# A minibinder against a HotDog ACOT-type protein

Our target was a HotDog ACOT-type domain-containing protein from Bacillales.

Target sequence: MNAKPCKLSRCVKANVVLPPDTQHHHTLFGGRLMQLIDEVAVLSATRHARRPCVTASTDSVDFLSPVRVGDSICLVAYVTWTSRTSMEVFIRSTAEDLMTGERRIAAVSFQTLVAVDDNGKPMPVPEVIPETEEEEYLFKTAPMRAISRKRHRKETKELIETLTFINTNHLDVNEQLYGVVTG

Starting binder: GDRLRRARRRLAEAETASDAAIVLYLIAYALIKRNGRMSVRDAGSALRDAEMDPDGVRAMAAQLRRGMSGEDRELFEEAVESALRRIRRSQ

Modelled complex:
Amino acid sequence: MNAKPCKLSRCVKANVVLPPDTQHHHTLFGGRLMQLIDEVAVLSATRHARRPCVTASTDSVDFLSPVRVGDSICLVAYVTWTSRTSMEVFIRSTAEDLMTGERRIAAVSFQTLVAVDDNGKPMPVPEVIPETEEEEYLFKTAPMRAISRKRHRKETKELIETLTFINTNHLDVNEQLYGVVTG
Amino acid sequence: GDRLRRARRRLAEAETASDAAIVLYLIAYALIKRNGRMSVRDAGSALRDAEMDPDGVRAMAAQLRRGMSGEDRELFEEAVESALRRIRRSQ
């Protein structure tokens, strides 16, 4: 399986921010931006693997600048690192004020996607070849981000175990888990 | 050169297994990339898969050593031993 340059997975998605995309302060819903990020990440991973891909995780996203009606939002994505079956995708979301031309980074984000075969089982993907300074930096530092994801998954499992234990110690726990949900 | 020297200084300051593992990986990344004896993807996987305790760092280092030879390997092994000694004293 031949390695591929990062640029061969590069995908661009651009949108004008419209009122249905916004909340009461005329700013882009964070959920809408996350949807755009997921869409471009899946395209990028699919282009790299040439197989259907499923999202395994999304790293936390900080919204660095508000995006408003009258802005455009441009997302650029490419695969930065691979394990045997998974791909890390970097997404840069850039907002532009269409009236002034000023540009700013709205978010940077990472998603992990897994290539799957016809039976839905994980399958191998090609390695990436970083070529630019940005690509090289993201490639070199990707294992550090992977450690953070592994630690986060472990912490999530421990939290679930703790919450399950707490809820099992009350007579009404099964009703809250399986019947009436109170949050 | 300067990057390796900075990495060695950072390693001397590492107080946890996690910090040591990261810096040892960065040292290995530089040495393996120069030599081509092991894929840097494999080096990254060794870091990703390591347990963040002294035994896990030792296991990771054993994998990374396969990508090195001669003077690079000796330098790396010295760095590993120094780091494990420091981490155990911090316990």
């Amino acid at each position: 399986m031949n390695a591929k340059p990062c640029k061969l997975s590069r995908c661009v998605k651009a949108n004008v921010v419209l009122p249905p995309d916004t909340q009461h302060h005329h700013t882009l819903f964070g959920g809408r931006l996350m949807q755009l990020i997921d869409e471009v990440a899946v395209l990028s991973a699919t282009r790299h693997a040439r197989r259907p891909c499923v999202t395994a995780s999304t790293d936390s996203v900080d919204f660095l600048s508000p995006v408003r009606v009258g802005d455009s939002i441009c997302l650029v994505a490419y695969v930065t690192w691979t394990s045997r079956t998974s791909m890390e995708v970097f997404i840069r979301s850039t907002a532009e004020d269409l009236m002034t031309g000023e540009r700013r980074i709205a978010a940077v984000s990472f998603q992990t996607l897994v290539a799957v075969d016809d039976n839905g089982k994980p399958m191998p993907v090609p390695e990436v070849i970083p070529e630019t300074e940005e690509e090289e930096y993201l490639f070199k530092t990707a294992p550090m981000r992977a450690i953070s994801r592994k630690r986060h998954r472990k912490e999530t499992k421990e939290l679930i175990e703790t919450l399950t234990f707490i809820n099992t110690n009350h007579l009404d726990v099964n009703e809250q888990l399986y019947g009436v949900v109170t949050g | 050169g300067d990057r390796l020297r900075r990495a060695r200084r950072r390693l001397a300051e590492a107080e946890t297994a996690s910090d040591a593992a990261i810096v040892l990986y960065l040292i290995a990344y530089a040495l393996i990339k120069r030599n081509g004896r092991m894929s840097v993807r494999d080096a990254g996987s060794a870091l990703r898969d390591a347990e963040m305790d002294p035994d896990g760092v030792r296991a990771m280092a054993a994998q990374l050593r396969r990508g090195m030879s001669g003077e690079d390997r000796e330098l790396f092994e010295e760095a590993v031993e120094s780091a494990l000694r420091r981490i155990r004293r911090s316990q």

Nothing here was measured experimentally; structures and binding effects alike were computed.

## The binder's helix 3

We began with Leu47→Ser, at a binder leucine that rested against the target's Pro143 and Ile147. In silico, affinity declined relative to the starting design, which remained the template, meaning the best design so far and the parent of the next mutant. The serine version had no reliable placement on the target. A small polar group was probably a poor substitute against those nonpolar side chains.

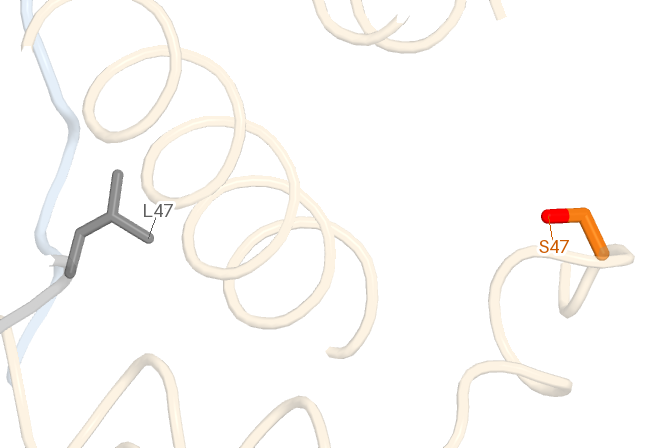
Leu47→Ser, with the old binder laid onto the new pose, the old side chain gray and the new one orange; target residues, otherwise blue, were too distant to draw. Dashes in these pictures mark polar contacts in a single prediction; the discussion ignores those that don't recur across predictions.

Next came Gly44→Phe, where the glycine just grazed the target's Trp81 and Pro143. The predicted outcome for engagement of the target was a loss. No trustworthy bound arrangement emerged, perhaps because the helix lay too close to the target to admit a ring.

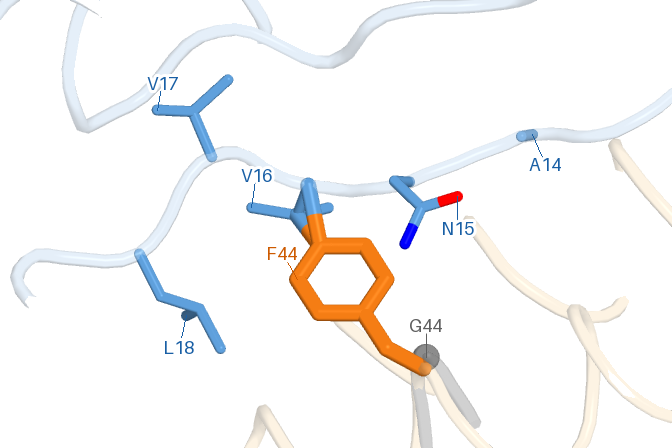
Gly44→Phe, with the old binder overlaid on the new pose, beside target Ala14, Asn15, Val16, Val17 and Leu18.

What about Gly44→Ser, a much smaller addition facing the same target residues? The computed binding outlook was likely negative. Again the binder's position was uncertain, suggesting that even a short side chain was hard to accommodate here.

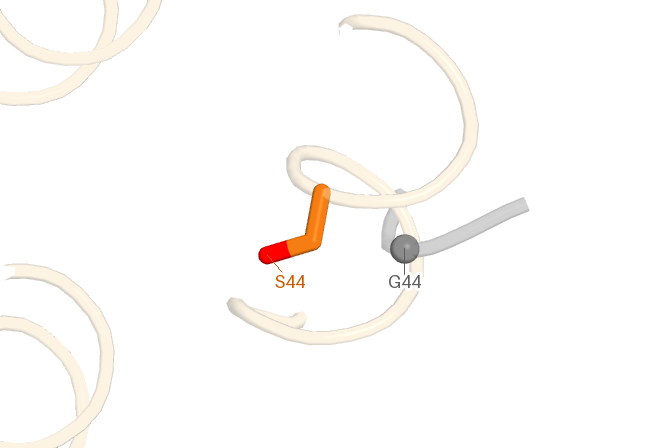
Gly44→Ser, with the old binder overlaid on the new pose and no target residue near enough to draw.

Then we looked at Asp49→Tyr, at an aspartate whose backbone hydrogen-bonded to the target's Lys150. The predicted call was reduced binding, with no dependable structure for the complex. Tyrosine offered the same backbone atoms, so that contact alone did not explain the result.

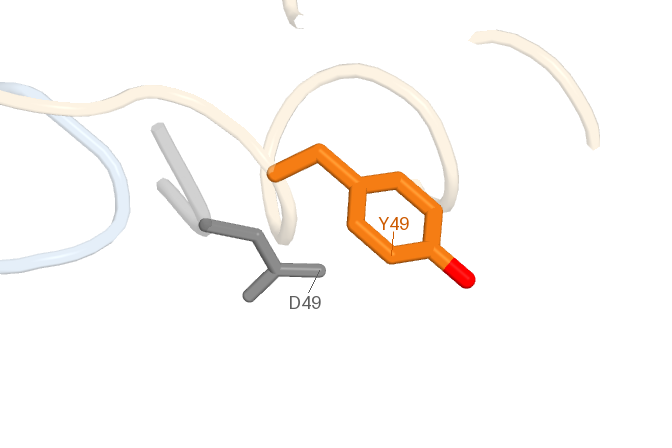
Asp49→Tyr, with the old binder superimposed on the new pose and no target residue within drawing range.

## The binder's helix 2 and its neighbour

Tyr29→Met/Arg41→Phe/Leu47→Phe spanned helices 2 and 3. The binder's Tyr29 had hydrogen-bonded to target Glu136 and leaned on Phe139 and Lys140, while its Leu47 covered target Pro143 and Ile147. Its Arg41 had lain against target Trp81, Ser83 and Glu127, hydrogen-bonding to Thr82 and Ser83 and forming a salt bridge with Glu127.

When we examined predicted binding, the result was a loss relative to the template. The mutant could not be placed with confidence. Removing so much polar chemistry plausibly hurt, but no single mutation could be blamed.

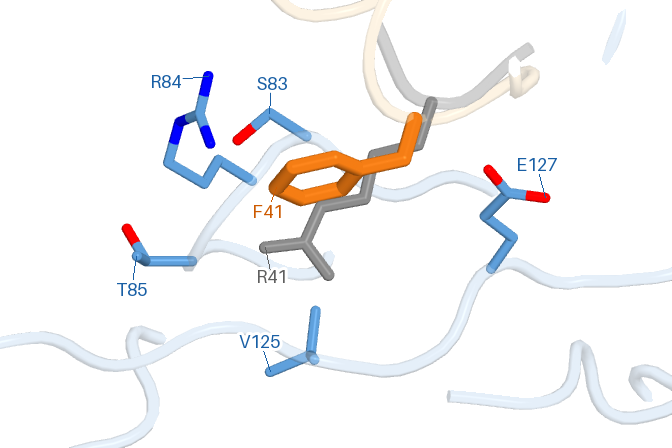
Arg41→Phe, with the old binder overlaid on the new pose, among target Ser83, Arg84, Thr85, Val125 and Glu127.

Tyr29→Gly removed the whole side chain that met the target's Glu136, Phe139 and Lys140. This mutant showed reduced predicted binding and no well-defined docking position. Presumably the ring's packing was missed, and glycine may also have loosened the helix.

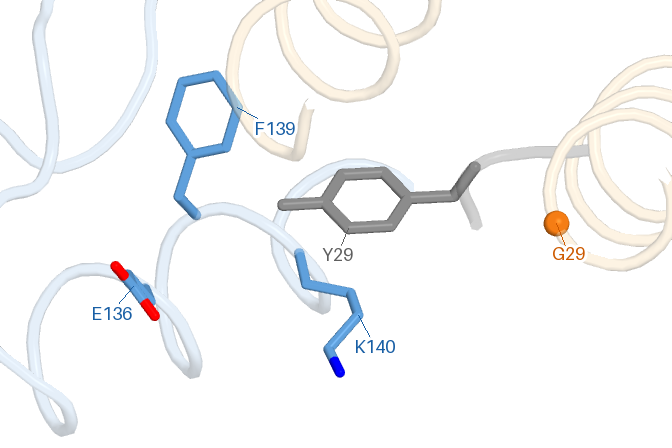
Tyr29→Gly beside target Glu136, Phe139 and Lys140.

One turn back, Leu26→Val shortened a side chain that touched the target's Lys140 and Met144. In silico, affinity fell below the template's. The bound geometry was unresolved, but valine, shorter and less comfortable in a helix, may have failed to reach that surface.

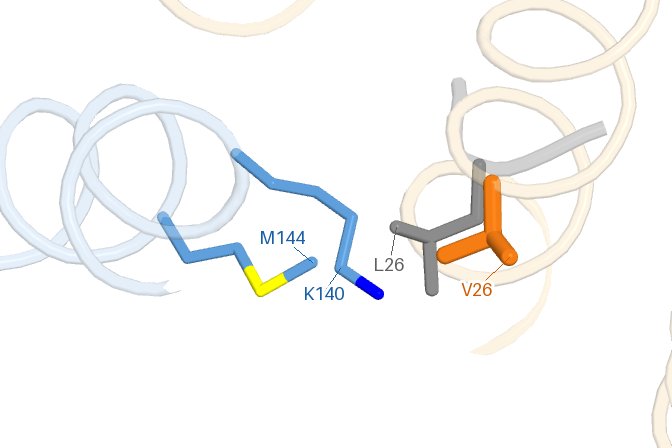
Leu26→Val beside target Lys140 and Met144.

Next door, Tyr25→Lys replaced a tyrosine that sat on the target's Pro143 and Met144 and hydrogen-bonded to the backbone of Lys140. The modelled outcome for engagement was a loss, and no reliable complex emerged. A flexible, charged chain probably could not stand in for a flat ring with a precisely held hydroxyl.

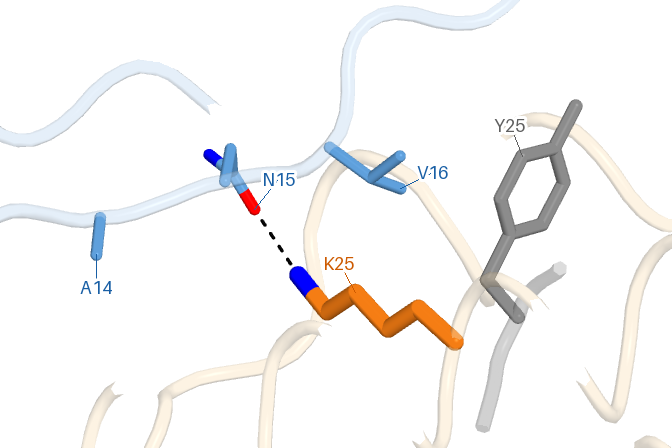
Tyr25→Lys, with the old binder overlaid on the new pose, near target Ala14, Asn15 and Val16.

Earlier in helix 2, Ser18→Glu altered a serine that had no lasting contact with the target. The computed binding outlook was likely positive, and this mutant became the template. Glu18 lay along target Ile147 and formed a salt bridge with Arg151. Its extra length apparently supplied packing while bringing a negative charge within reach of a positive one.

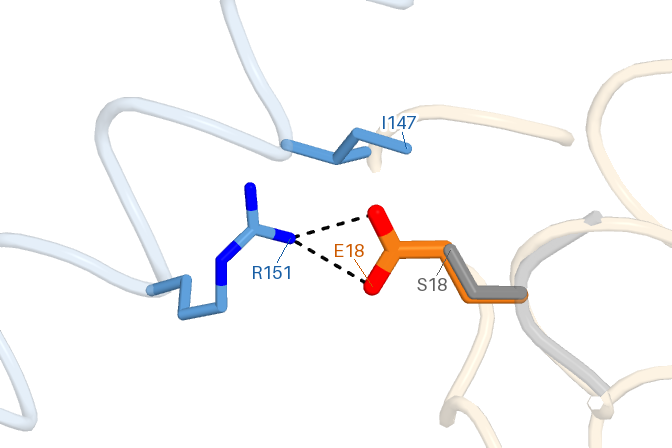
Ser18→Glu with target Ile147 and Arg151.

## Across the two contact helices

With Glu18 in place, we came to Tyr25→Gln/Leu47→Phe/Arg48→Trp. In this template, the tyrosine bonded to the target's Lys140 backbone and touched Met144, the leucine met target Pro143 and Ile147, and the arginine met target Trp81 and Ala146. The predicted call was greatly reduced binding. No credible placement remained; losing a ring on one helix and crowding the other could both have contributed.

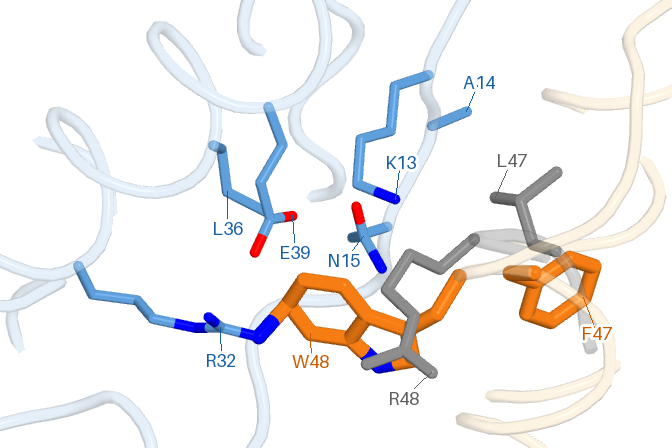
Arg48→Trp and Leu47→Phe, with the old binder overlaid on the new pose, near target Lys13, Ala14, Asn15, Arg32, Leu36 and Glu39.

Val40→Leu lengthened a helix 3 residue that touched the target's Phe139. For predicted binding, the result was a gain over the template, and Leu40 was carried forward. It still touched Phe139, while the binder's Tyr29 lost its hydrogen bond to target Glu136. The contacts did not explain the gain, although leucine's greater preference for helices may have helped.

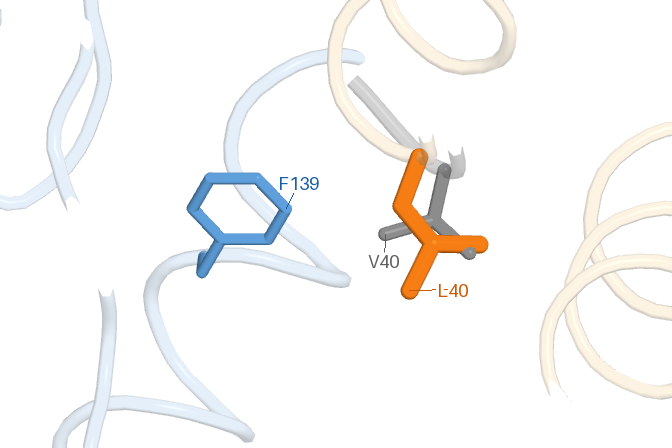
Val40→Leu beside target Phe139.

Tyr29→Phe then removed just the hydroxyl from a ring resting on the target's Phe139 and Lys140. This mutant showed reduced binding in the prediction, so tyrosine stayed. Phenylalanine kept those neighbours, but the binder's Glu18 no longer lay against target Ile147. Since the hydrogen bond to Glu136 had already gone, a subtle shift of the binder was one possible cause.

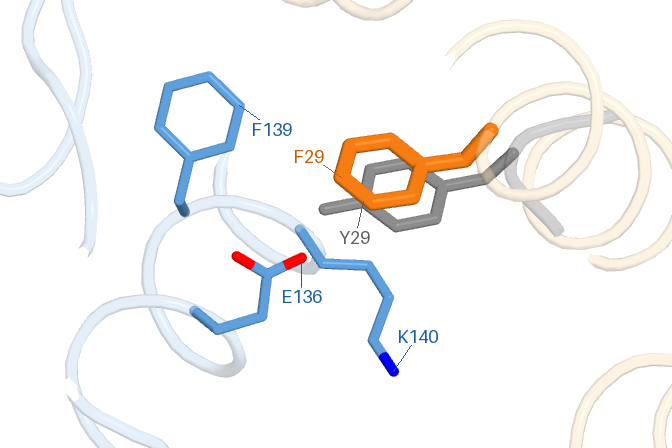
Tyr29→Phe with target Glu136, Phe139 and Lys140.

## The target's Trp81 and the adjoining helix

Arg48→Met changed a helix 3 residue whose only partner in this template was target Ala146. In silico, affinity improved, and Met48 joined the template. It nestled against target Trp81, Pro143 and Ala146, a largely nonpolar patch that probably suited an uncharged, flexible chain better. Meanwhile, target Met144 gained contact with the binder's Leu47 and lost it with Tyr25.

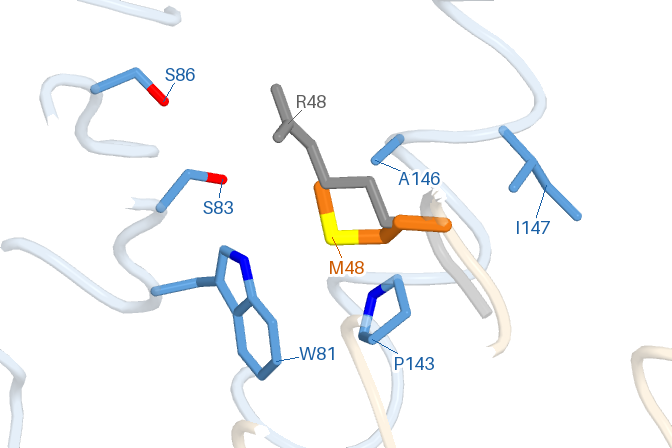
Arg48→Met among target Trp81, Ser83, Ser86, Pro143, Ala146 and Ile147.

Next was Leu26→Gln/Arg41→Tyr/Met48→Phe. The leucine had touched target Lys140 and Met144, and the methionine had covered the patch we just saw. The arginine had met target Trp81, bonded to the backbones of Thr82 and Ser83, and paired with Glu127. The predicted outcome for engagement was a large loss.

Gln26 retained only target Met144. Tyr41 still touched target Trp81 and Glu127 and hydrogen-bonded to Thr82, but the salt bridge and the Ser83 bond were gone. Phe48 kept target Ala146 and made a backbone hydrogen bond to Lys150, giving up Trp81 and Pro143. Any of these changes could have mattered.

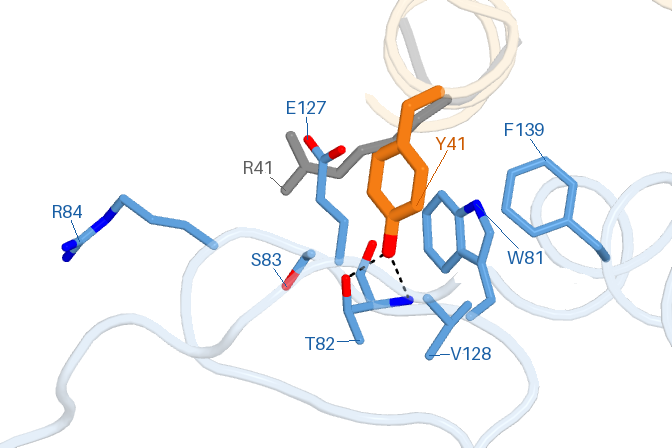
Arg41→Tyr among target Trp81, Thr82, Ser83, Arg84, Glu127, Val128 and Phe139.

Then came Glu18→Arg/Tyr25→Phe/Leu40→Phe. The glutamate had engaged target Ile147 and Arg151, the tyrosine had bonded to the target's Lys140 backbone, and the leucine by now only brushed target Trp81 and Phe139. The computed outlook was strongly negative, with no secure binding position. Repulsion from Arg151, a missing hydroxyl and extra bulk were all plausible causes that we could not separate.

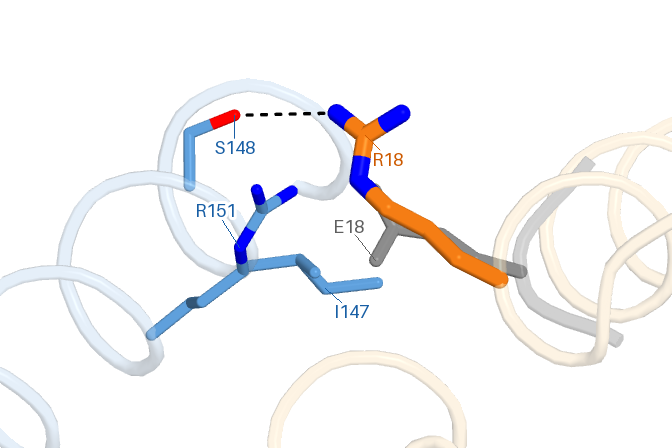
Glu18→Arg beside target Ile147, Ser148 and Arg151.

Gly44→Phe returned on the updated template, where the glycine still skimmed the target's Trp81 and Pro143. This time the predicted call was sharply reduced binding. The complex was again ill-defined, consistent with a tight approach that left no room for a ring.

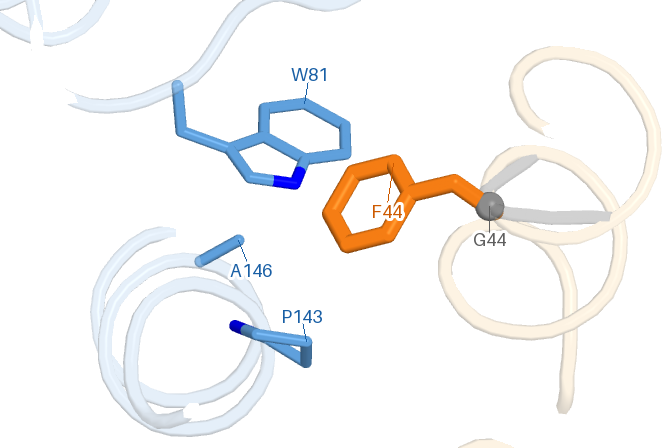
Gly44→Phe, with the old binder overlaid on the new pose, by target Trp81, Pro143 and Ala146.

## Around the target's Glu136 and Lys140

Ala30→Glu/Lys33→Glu/Ser82→Glu made the binder more acidic. Its Lys33 had formed a salt bridge with target Glu136, while neither its Ala30, also on helix 2, nor its Ser82, on helix 5, touched the target consistently. For predicted binding, the result was a gain, and all three mutations were kept.

Glu30 formed a salt bridge with target Lys140, whereas Glu33 and Glu82 had no persistent target partner. The new pair may have outweighed the lost one, or the overall charge may have helped; none of these mutations was tested alone.

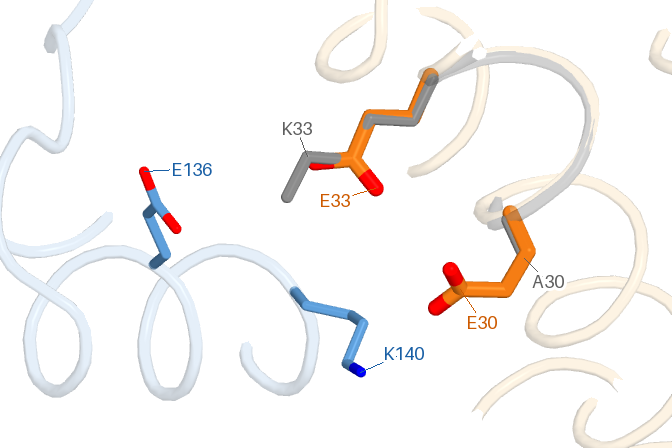
Ala30→Glu and Lys33→Glu with target Glu136 and Lys140.

## The interface as a whole

That mutant was the best overall. Carrying Ser18→Glu/Ala30→Glu/Lys33→Glu/Val40→Leu/Arg48→Met/Ser82→Glu, it had a confidently modelled interface and was predicted to bind far better than the start.

Final binder: GDRLRRARRRLAEAETAEDAAIVLYLIAYELIERNGRMSLRDAGSALMDAEMDPDGVRAMAAQLRRGMSGEDRELFEEAVEEALRRIRRSQ

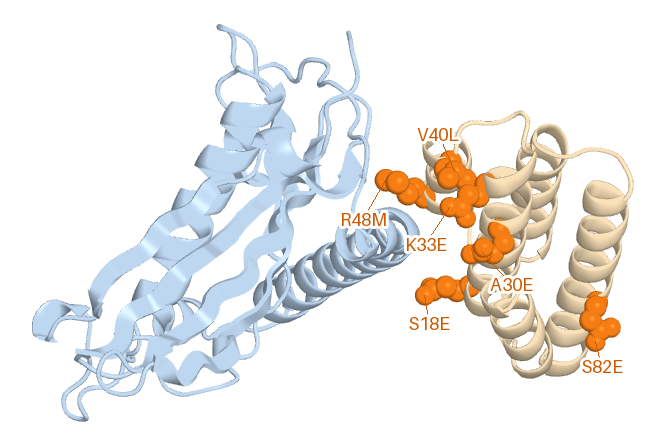
The final complex, with the target pale blue, the binder pale orange and the side chains that differed from the start as orange spheres.

So what did this target want? At the centre, the predictions favored nonpolar cover for its Trp81, Pro143, Met144, Ala146 and Ile147, supplied by the binder's Ile22, Leu47, Met48 and Met52, though positions 22 and 52 were never varied. They preferred tyrosine at binder positions 25 and 29, beside target Lys140, and leucine over valine at 26 and 40.

Around that centre, they favored complementary charges: binder Glu18 facing target Arg151, Glu30 facing Lys140, and Arg41 facing Glu127 while bonding to the target's Thr82 and Ser83 backbones. Of these, only Glu18 was tested in isolation.

And what to avoid? The predictions argued against a small polar residue at binder position 47, lysine at 25, tyrosine at 49, and trimming Tyr29. They also favored leaving position 44 as glycine, where even serine carried a predicted cost.